The target was a thioredoxin peroxidase from Candidatus Shikimatogenerans, or possibly one domain of it.

Target sequence: MYYNNYNLIGKKAINFNTTGVFKKKIINKFNFFKYKKNNKALLFFFPKNFTNCYIELNNLQKKIKKFKSKNVKILAISTDNEYSHLNWMKISKKKGGIKGVNFPILSDLNKIISYYYKTLSGYYKISNNIILKNKGQLICNKTIILIDNKNFIKYYASNDDIINISIKEILRIINILK

Starting minibinder, 69 residues: MEEEEELVLIDEFVEAIVDDLRESRGGKSSRRADKERVRRQLPQNPELREGILEELREIVRRARRRRRR

The site on the target comprised a helical patch (Ile112, Ile113, Tyr115, Tyr116) and the surrounding loops, including Ile14 to Asn17, Asn110, Lys111 and Tyr124. All three binder helices contacted it. Structures and binding outcomes alike were predicted from models of the interface, and none was measured. Each design was compared with its parent, the best design up to that point.

## Design 1: I17L/L48F

Binder Ile17, in helix 1, lay against target Tyr124, while Leu48, in helix 3, sat among target Ile14, Phe16, Ile112, Ile113 and Tyr116. Computed binding went down sharply. The variant could not be placed reliably on the target. Altered branching or the bulkier ring may have spoiled the hydrophobic fit, but this design could not separate the two.

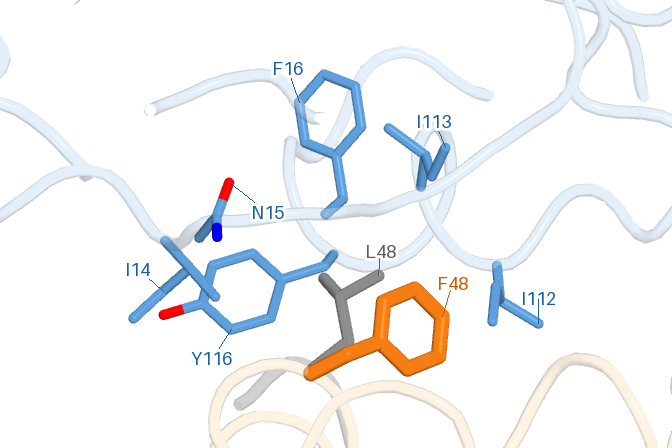
L48F, laid onto the parent's pose, near target Ile14, Phe16, Ile112 and Tyr116, with the old side chain gray, the new one orange and target residues blue. Each close-up shows one of several predicted models, with close polar atoms joined by dashes; a bond that most other predictions lack is treated as absent in the text.

## Design 2: A16M/D20E

In binder helix 1, Ala16 touched target Tyr124, and Asp20 contacted Lys111, Tyr124 and Leu138, forming a salt bridge with the lysine. The result was a large predicted loss. Met16 additionally reached target Ile131. Glu20 kept the salt bridge and hydrogen-bonded to the Leu138 backbone, but both it and binder Ile17 lost Tyr124. One or both longer side chains may have displaced the helix from that ring.

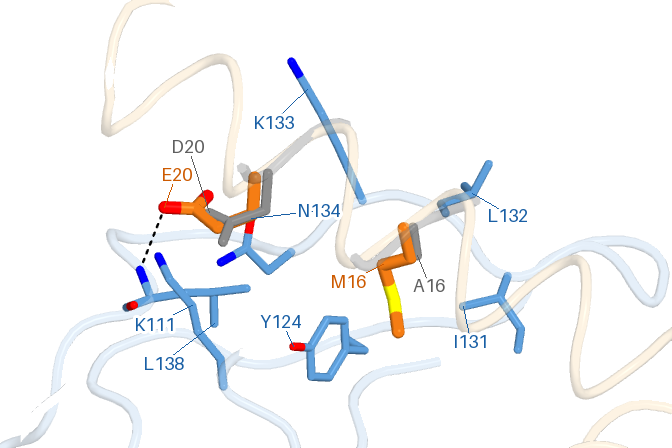
A16M/D20E with target Lys111, Tyr124, Ile131 and Leu138.

## Design 3: I59K

Ile59, in binder helix 3, had no consistent contact with the target. The lysine variant scored below the parent. Lys59 met target Ile126 and binder Ile17 gained Asn110, while binder Asp20 lost Tyr124. Added positive charge may have been unwelcome near this lysine-rich target, although the contacts gave no clear explanation.

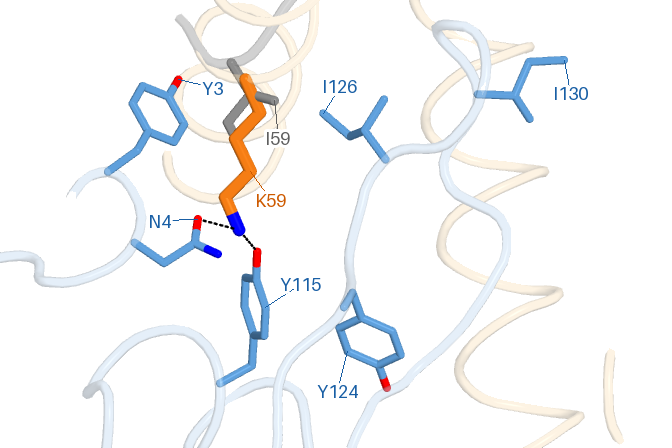
I59K with target Tyr115, Tyr124, Ile126 and Ile130.

## Design 4: Q41Y

Binder Gln41, in helix 2, hydrogen-bonded to target Asn110 and rested against it and Ile112. Predicted affinity increased, and this design became the parent. Tyr41 still covered both residues but now hydrogen-bonded to the backbone of target Asn17. Binder Ile17 and Leu42 also came into contact with Ile112, though Val38, Gln44 and Asn45 each gave up an interaction. Tyrosine probably suited this spot because its ring could bury nonpolar surface while its hydroxyl reached a polar partner.

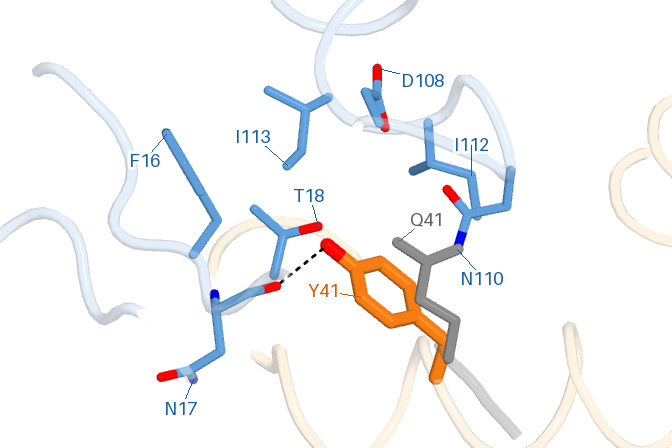
Q41Y with target Asn17, Asn110 and Ile112.

## Design 5: L21A/L48I

In the new parent, Leu21 of helix 1 touched target Asn110 and Lys111, and Leu48 touched target Ile14, Ile112 and Tyr116. The pair was predicted to be strongly deleterious, and no dependable binding pose emerged. Alanine would have removed packing surface, and β-branched isoleucine might have fitted poorly in leucine's place. Either could have caused the loss.

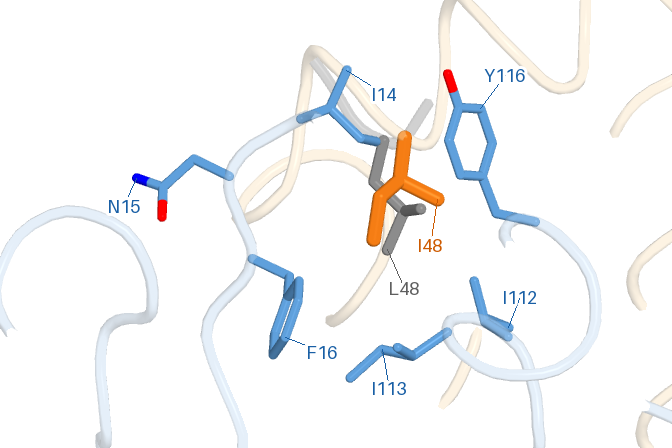
L48I with target Ile14, Phe16, Ile112 and Tyr116.

## Design 6: E55I/I59K

In binder helix 3, Glu55 lay against target Tyr6 and Tyr115 and formed a salt bridge with Lys118, while Ile59 now touched target Ile130. Computed binding went up, and both mutations joined Q41Y in the parent. Ile55 gave up the salt bridge but contacted Tyr116 as well as the other two tyrosines. Lys59 only grazed the target.

A nonpolar side chain among aromatic rings may have been worth more than the ion pair. Since I59K alone had been unfavorable in an earlier parent, E55I was the likelier source of the gain, but it was not tested separately.

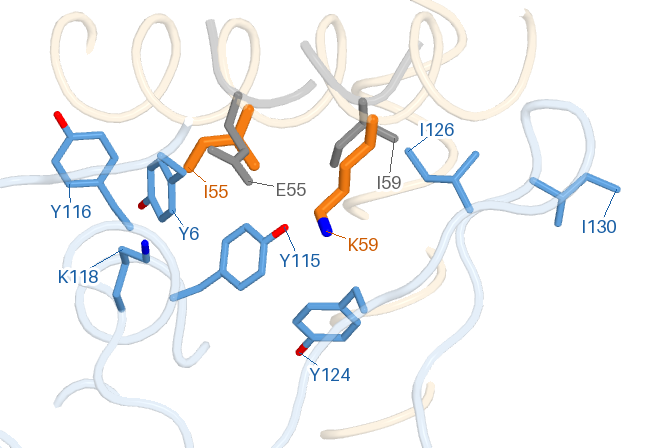
E55I/I59K with target Tyr6, Tyr115, Tyr116, Lys118 and Ile126.

## Design 7: Y41S

Binder Tyr41 covered target Asn110 and Ile112 and hydrogen-bonded to the Asn17 backbone. With serine there, predicted affinity decreased. Ser41 formed a hydrogen bond to Asn110 but lost the tyrosine's packing, and binder Ile17 also lost Ile112. As with the original glutamine, hydrogen bonding to Asn110 apparently could not match the ring's coverage and reach.

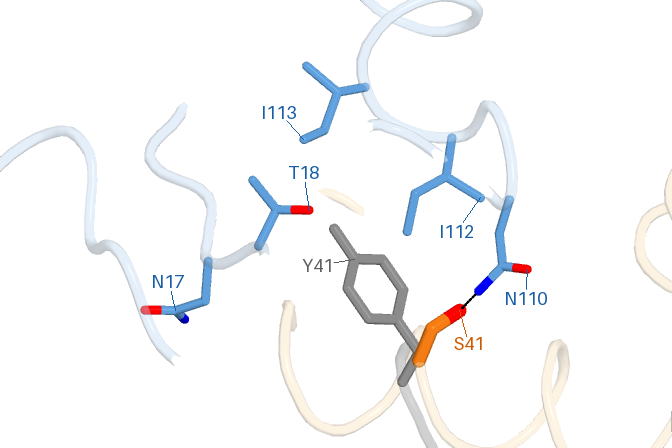
Y41S with target Asn17, Asn110 and Ile112.

## Design 8: E12Q

Glu12, in binder helix 1, brushed target Asn129 and Ile130. The mutation was predicted to be neutral, and the parent was kept. Gln12 made similarly faint contact with the same loop, suggesting that the charge mattered little at this edge of the interface.

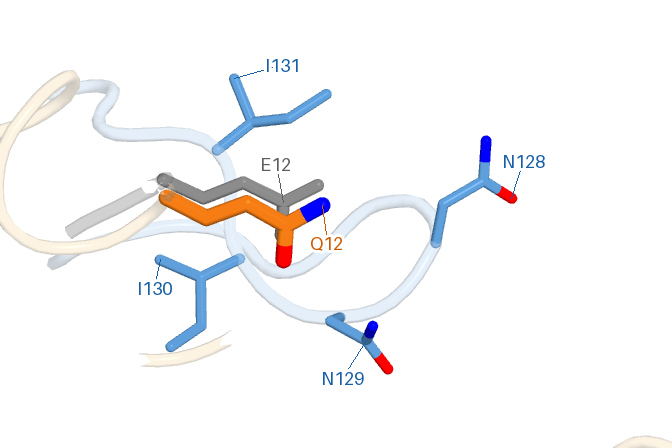
E12Q with target Asn128, Asn129, Ile130 and Ile131.

## Design 9: A63E

Ala63, late in binder helix 3, made no lasting target contact. Computed binding was essentially unchanged. Glu63 also stayed clear of the target, probably in solvent. Elsewhere, binder Ile17 lost target Tyr124 and binder Glu23 lost a salt bridge to Lys133, at no evident cost.

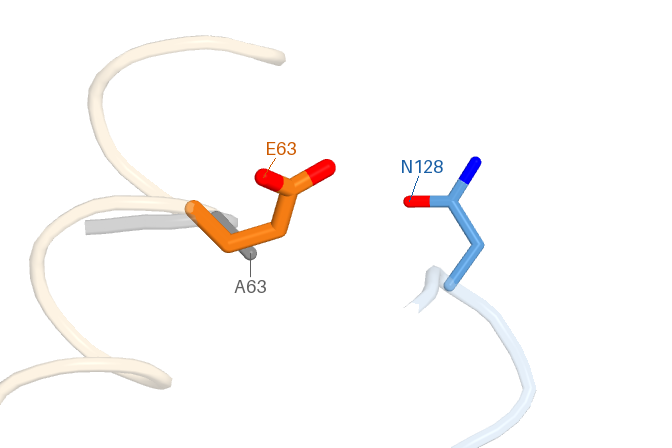
A63E with target Asn128.

## Design 10: I17V/P43A

Binder Ile17 contacted target Asn110, Ile112 and Tyr124, whereas Pro43, in helix 2, had no regular partner on the target. The pair produced a predicted gain and was carried into the parent. Val17 kept the same partners and Ala43 remained off the interface, so the contacts did not explain the result. The smaller valine may have fitted more easily, or alanine may have steadied the helix by restoring the backbone NH that proline lacks.

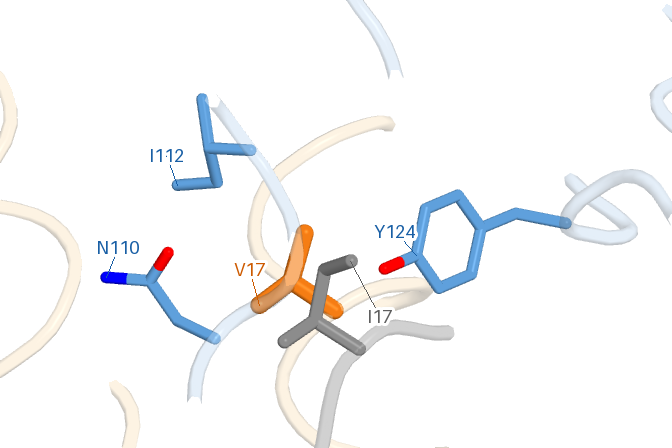
I17V with target Asn110, Ile112 and Tyr124.

## Design 11: S24E/A63E

Ser24, in binder helix 1, made only glancing contact with target Lys111, and Ala63 lay away from the interface. This design scored level with the parent and was not retained. Glu24 formed a salt bridge with Lys111, and Glu63 skimmed target Asn129. The new ion pair may have added little because it was exposed to water and the lysine already had binder Asp20 as a partner.

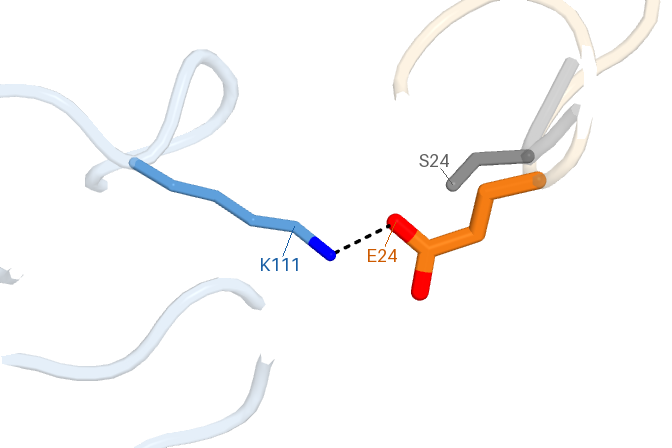
S24E with target Lys111.

## Design 12: S24A/G51L

Binder Ser24 lightly touched target Lys111, and Gly51, in helix 3, lightly touched target Tyr116. Predicted affinity decreased steeply, and the model gave no trustworthy pose. Glycine leaves room for a close approach, so leucine may have collided with the target near Tyr116. That seemed likelier than a need for Ser24, which had tolerated glutamate, but neither mutation was isolated.

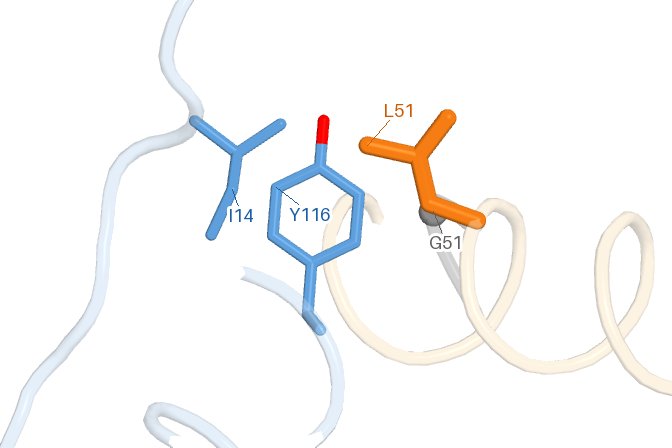
G51L with target Ile14 and Tyr116.

## Design 13: L48F

Binder Leu48 was nestled among target Ile14, Ile112, Ile113 and Tyr116. Phenylalanine alone caused a large predicted loss. Phe48 reached target Phe16 but no longer touched Ile112. Binder Val17 also lost Ile112, Tyr41 lost Asn110, and Asn45 lost its hydrogen bond to the target Asn17 backbone. The ring was probably too bulky for the pocket and disturbed the neighboring packing, which could also account for design 1.

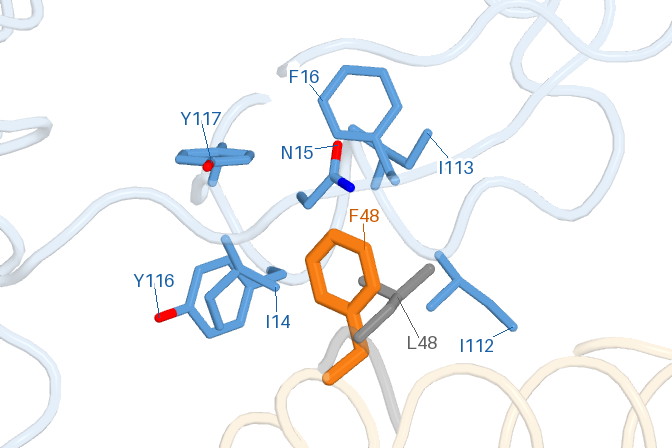
L48F with target Ile14, Phe16, Ile112, Ile113 and Tyr116.

## Design 14: E12A/A63E

In this parent, binder Glu12 hydrogen-bonded to target Ser127, and Ala63 still had no stable contact. Computed binding held about steady. Ala12 lost the hydrogen bond and touched target Ile131, while Glu63 only brushed Ile126. Both positions appeared peripheral enough to accept very different side chains.

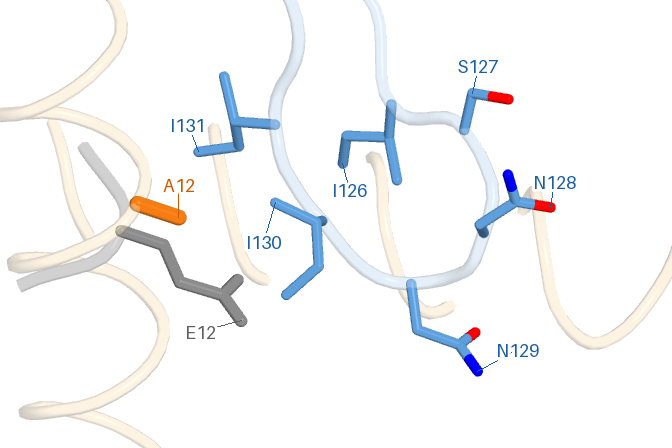
E12A with target Ile126, Ser127 and Ile131.

## Design 15: D20N/S24E

Binder Asp20 paired with target Lys111 and lay against Tyr124 and Leu138, while Ser24 just reached Lys111. Together, the mutations were predicted to be neutral. Asn20 preserved the packing and hydrogen-bonded to Lys111, and Glu24 supplied a salt bridge to it. Charge at position 20 therefore seemed dispensable when the shape was conserved, at least with a replacement acid nearby.

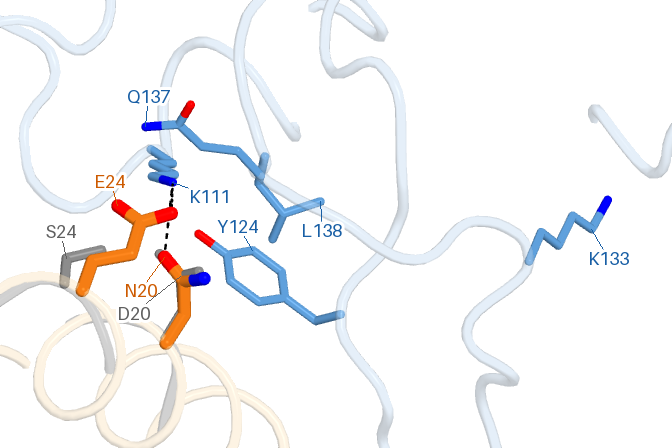
D20N/S24E with target Lys111, Tyr124 and Leu138.

## Design 16: E12A

This mutation alone removed binder Glu12, the hydrogen-bond partner of target Ser127. Predicted affinity stayed close to that of the parent. Ala12 had no persistent target contact, and binder Arg62 lost target Asn5. In agreement with the other substitutions at position 12, the hydrogen bond appeared to contribute little.

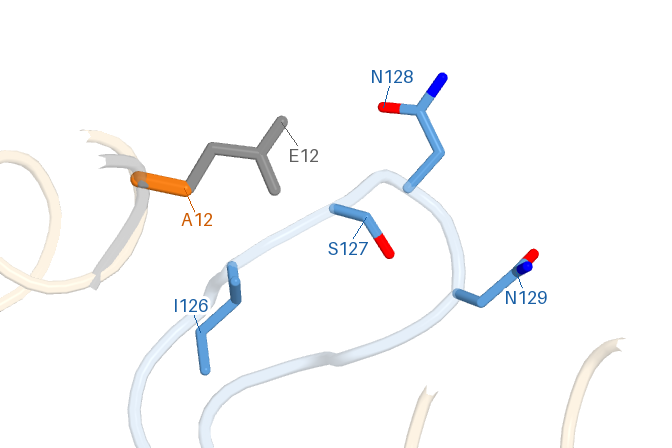
E12A with target Ile126, Ser127, Asn128 and Asn129.

## Design 17: R62A

Arg62, in binder helix 3, rested against target Asn5. The alanine variant scored about the same as the parent. Ala62 fell short of the target, suggesting that this outlying contact was expendable.

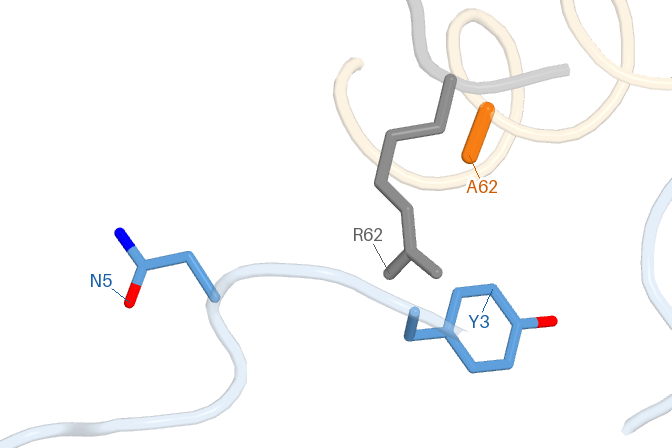
R62A with target Tyr3 and Asn5.

## Best design and preferences of the site

Design 10 was the best overall. It carried I17V/Q41Y/P43A/E55I/I59K, scored far above the starting binder in predicted binding, and had a confidently modeled interface.

Final sequence: MEEEEELVLIDEFVEAVVDDLRESRGGKSSRRADKERVRRYLAQNPELREGILEILREKVRRARRRRRR

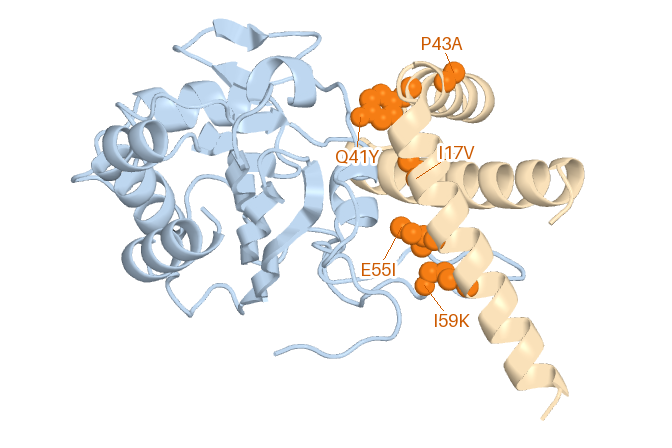
The final complex, with the target pale blue, the binder pale orange and side chains that differ from the start shown as orange spheres.

The predictions favored closely fitted hydrophobic side chains over target Ile112, Tyr115, Tyr116 and Tyr124. Binder Phe13, Leu42 and Ile52 contributed to this surface but were never varied. Leucine was preferred at binder position 48, in the pocket lined by target Ile14, Ile112, Ile113 and Tyr116. Tyrosine was preferred at 41, where it covered target Asn110 and Ile112 and reached the Asn17 backbone. Isoleucine at 55, among the target's tyrosines, and valine at 17 were also favored, each as part of a pair of mutations. Binder position 20 accepted a short polar residue beside target Lys111, either aspartate or, alongside Glu24, asparagine.

The clearest things to avoid in the models were phenylalanine at 48 and shrinking Tyr41 to serine. Lysine at 59 was unfavorable alone, despite its presence in the best design. Lengthening positions 16 and 20, enlarging Gly51 and the L21A/L48I combination also warranted caution, though those predicted losses all came from paired mutations. Changes at binder positions 12, 62 and 63, and an extra salt bridge from 24, made little difference to computed binding.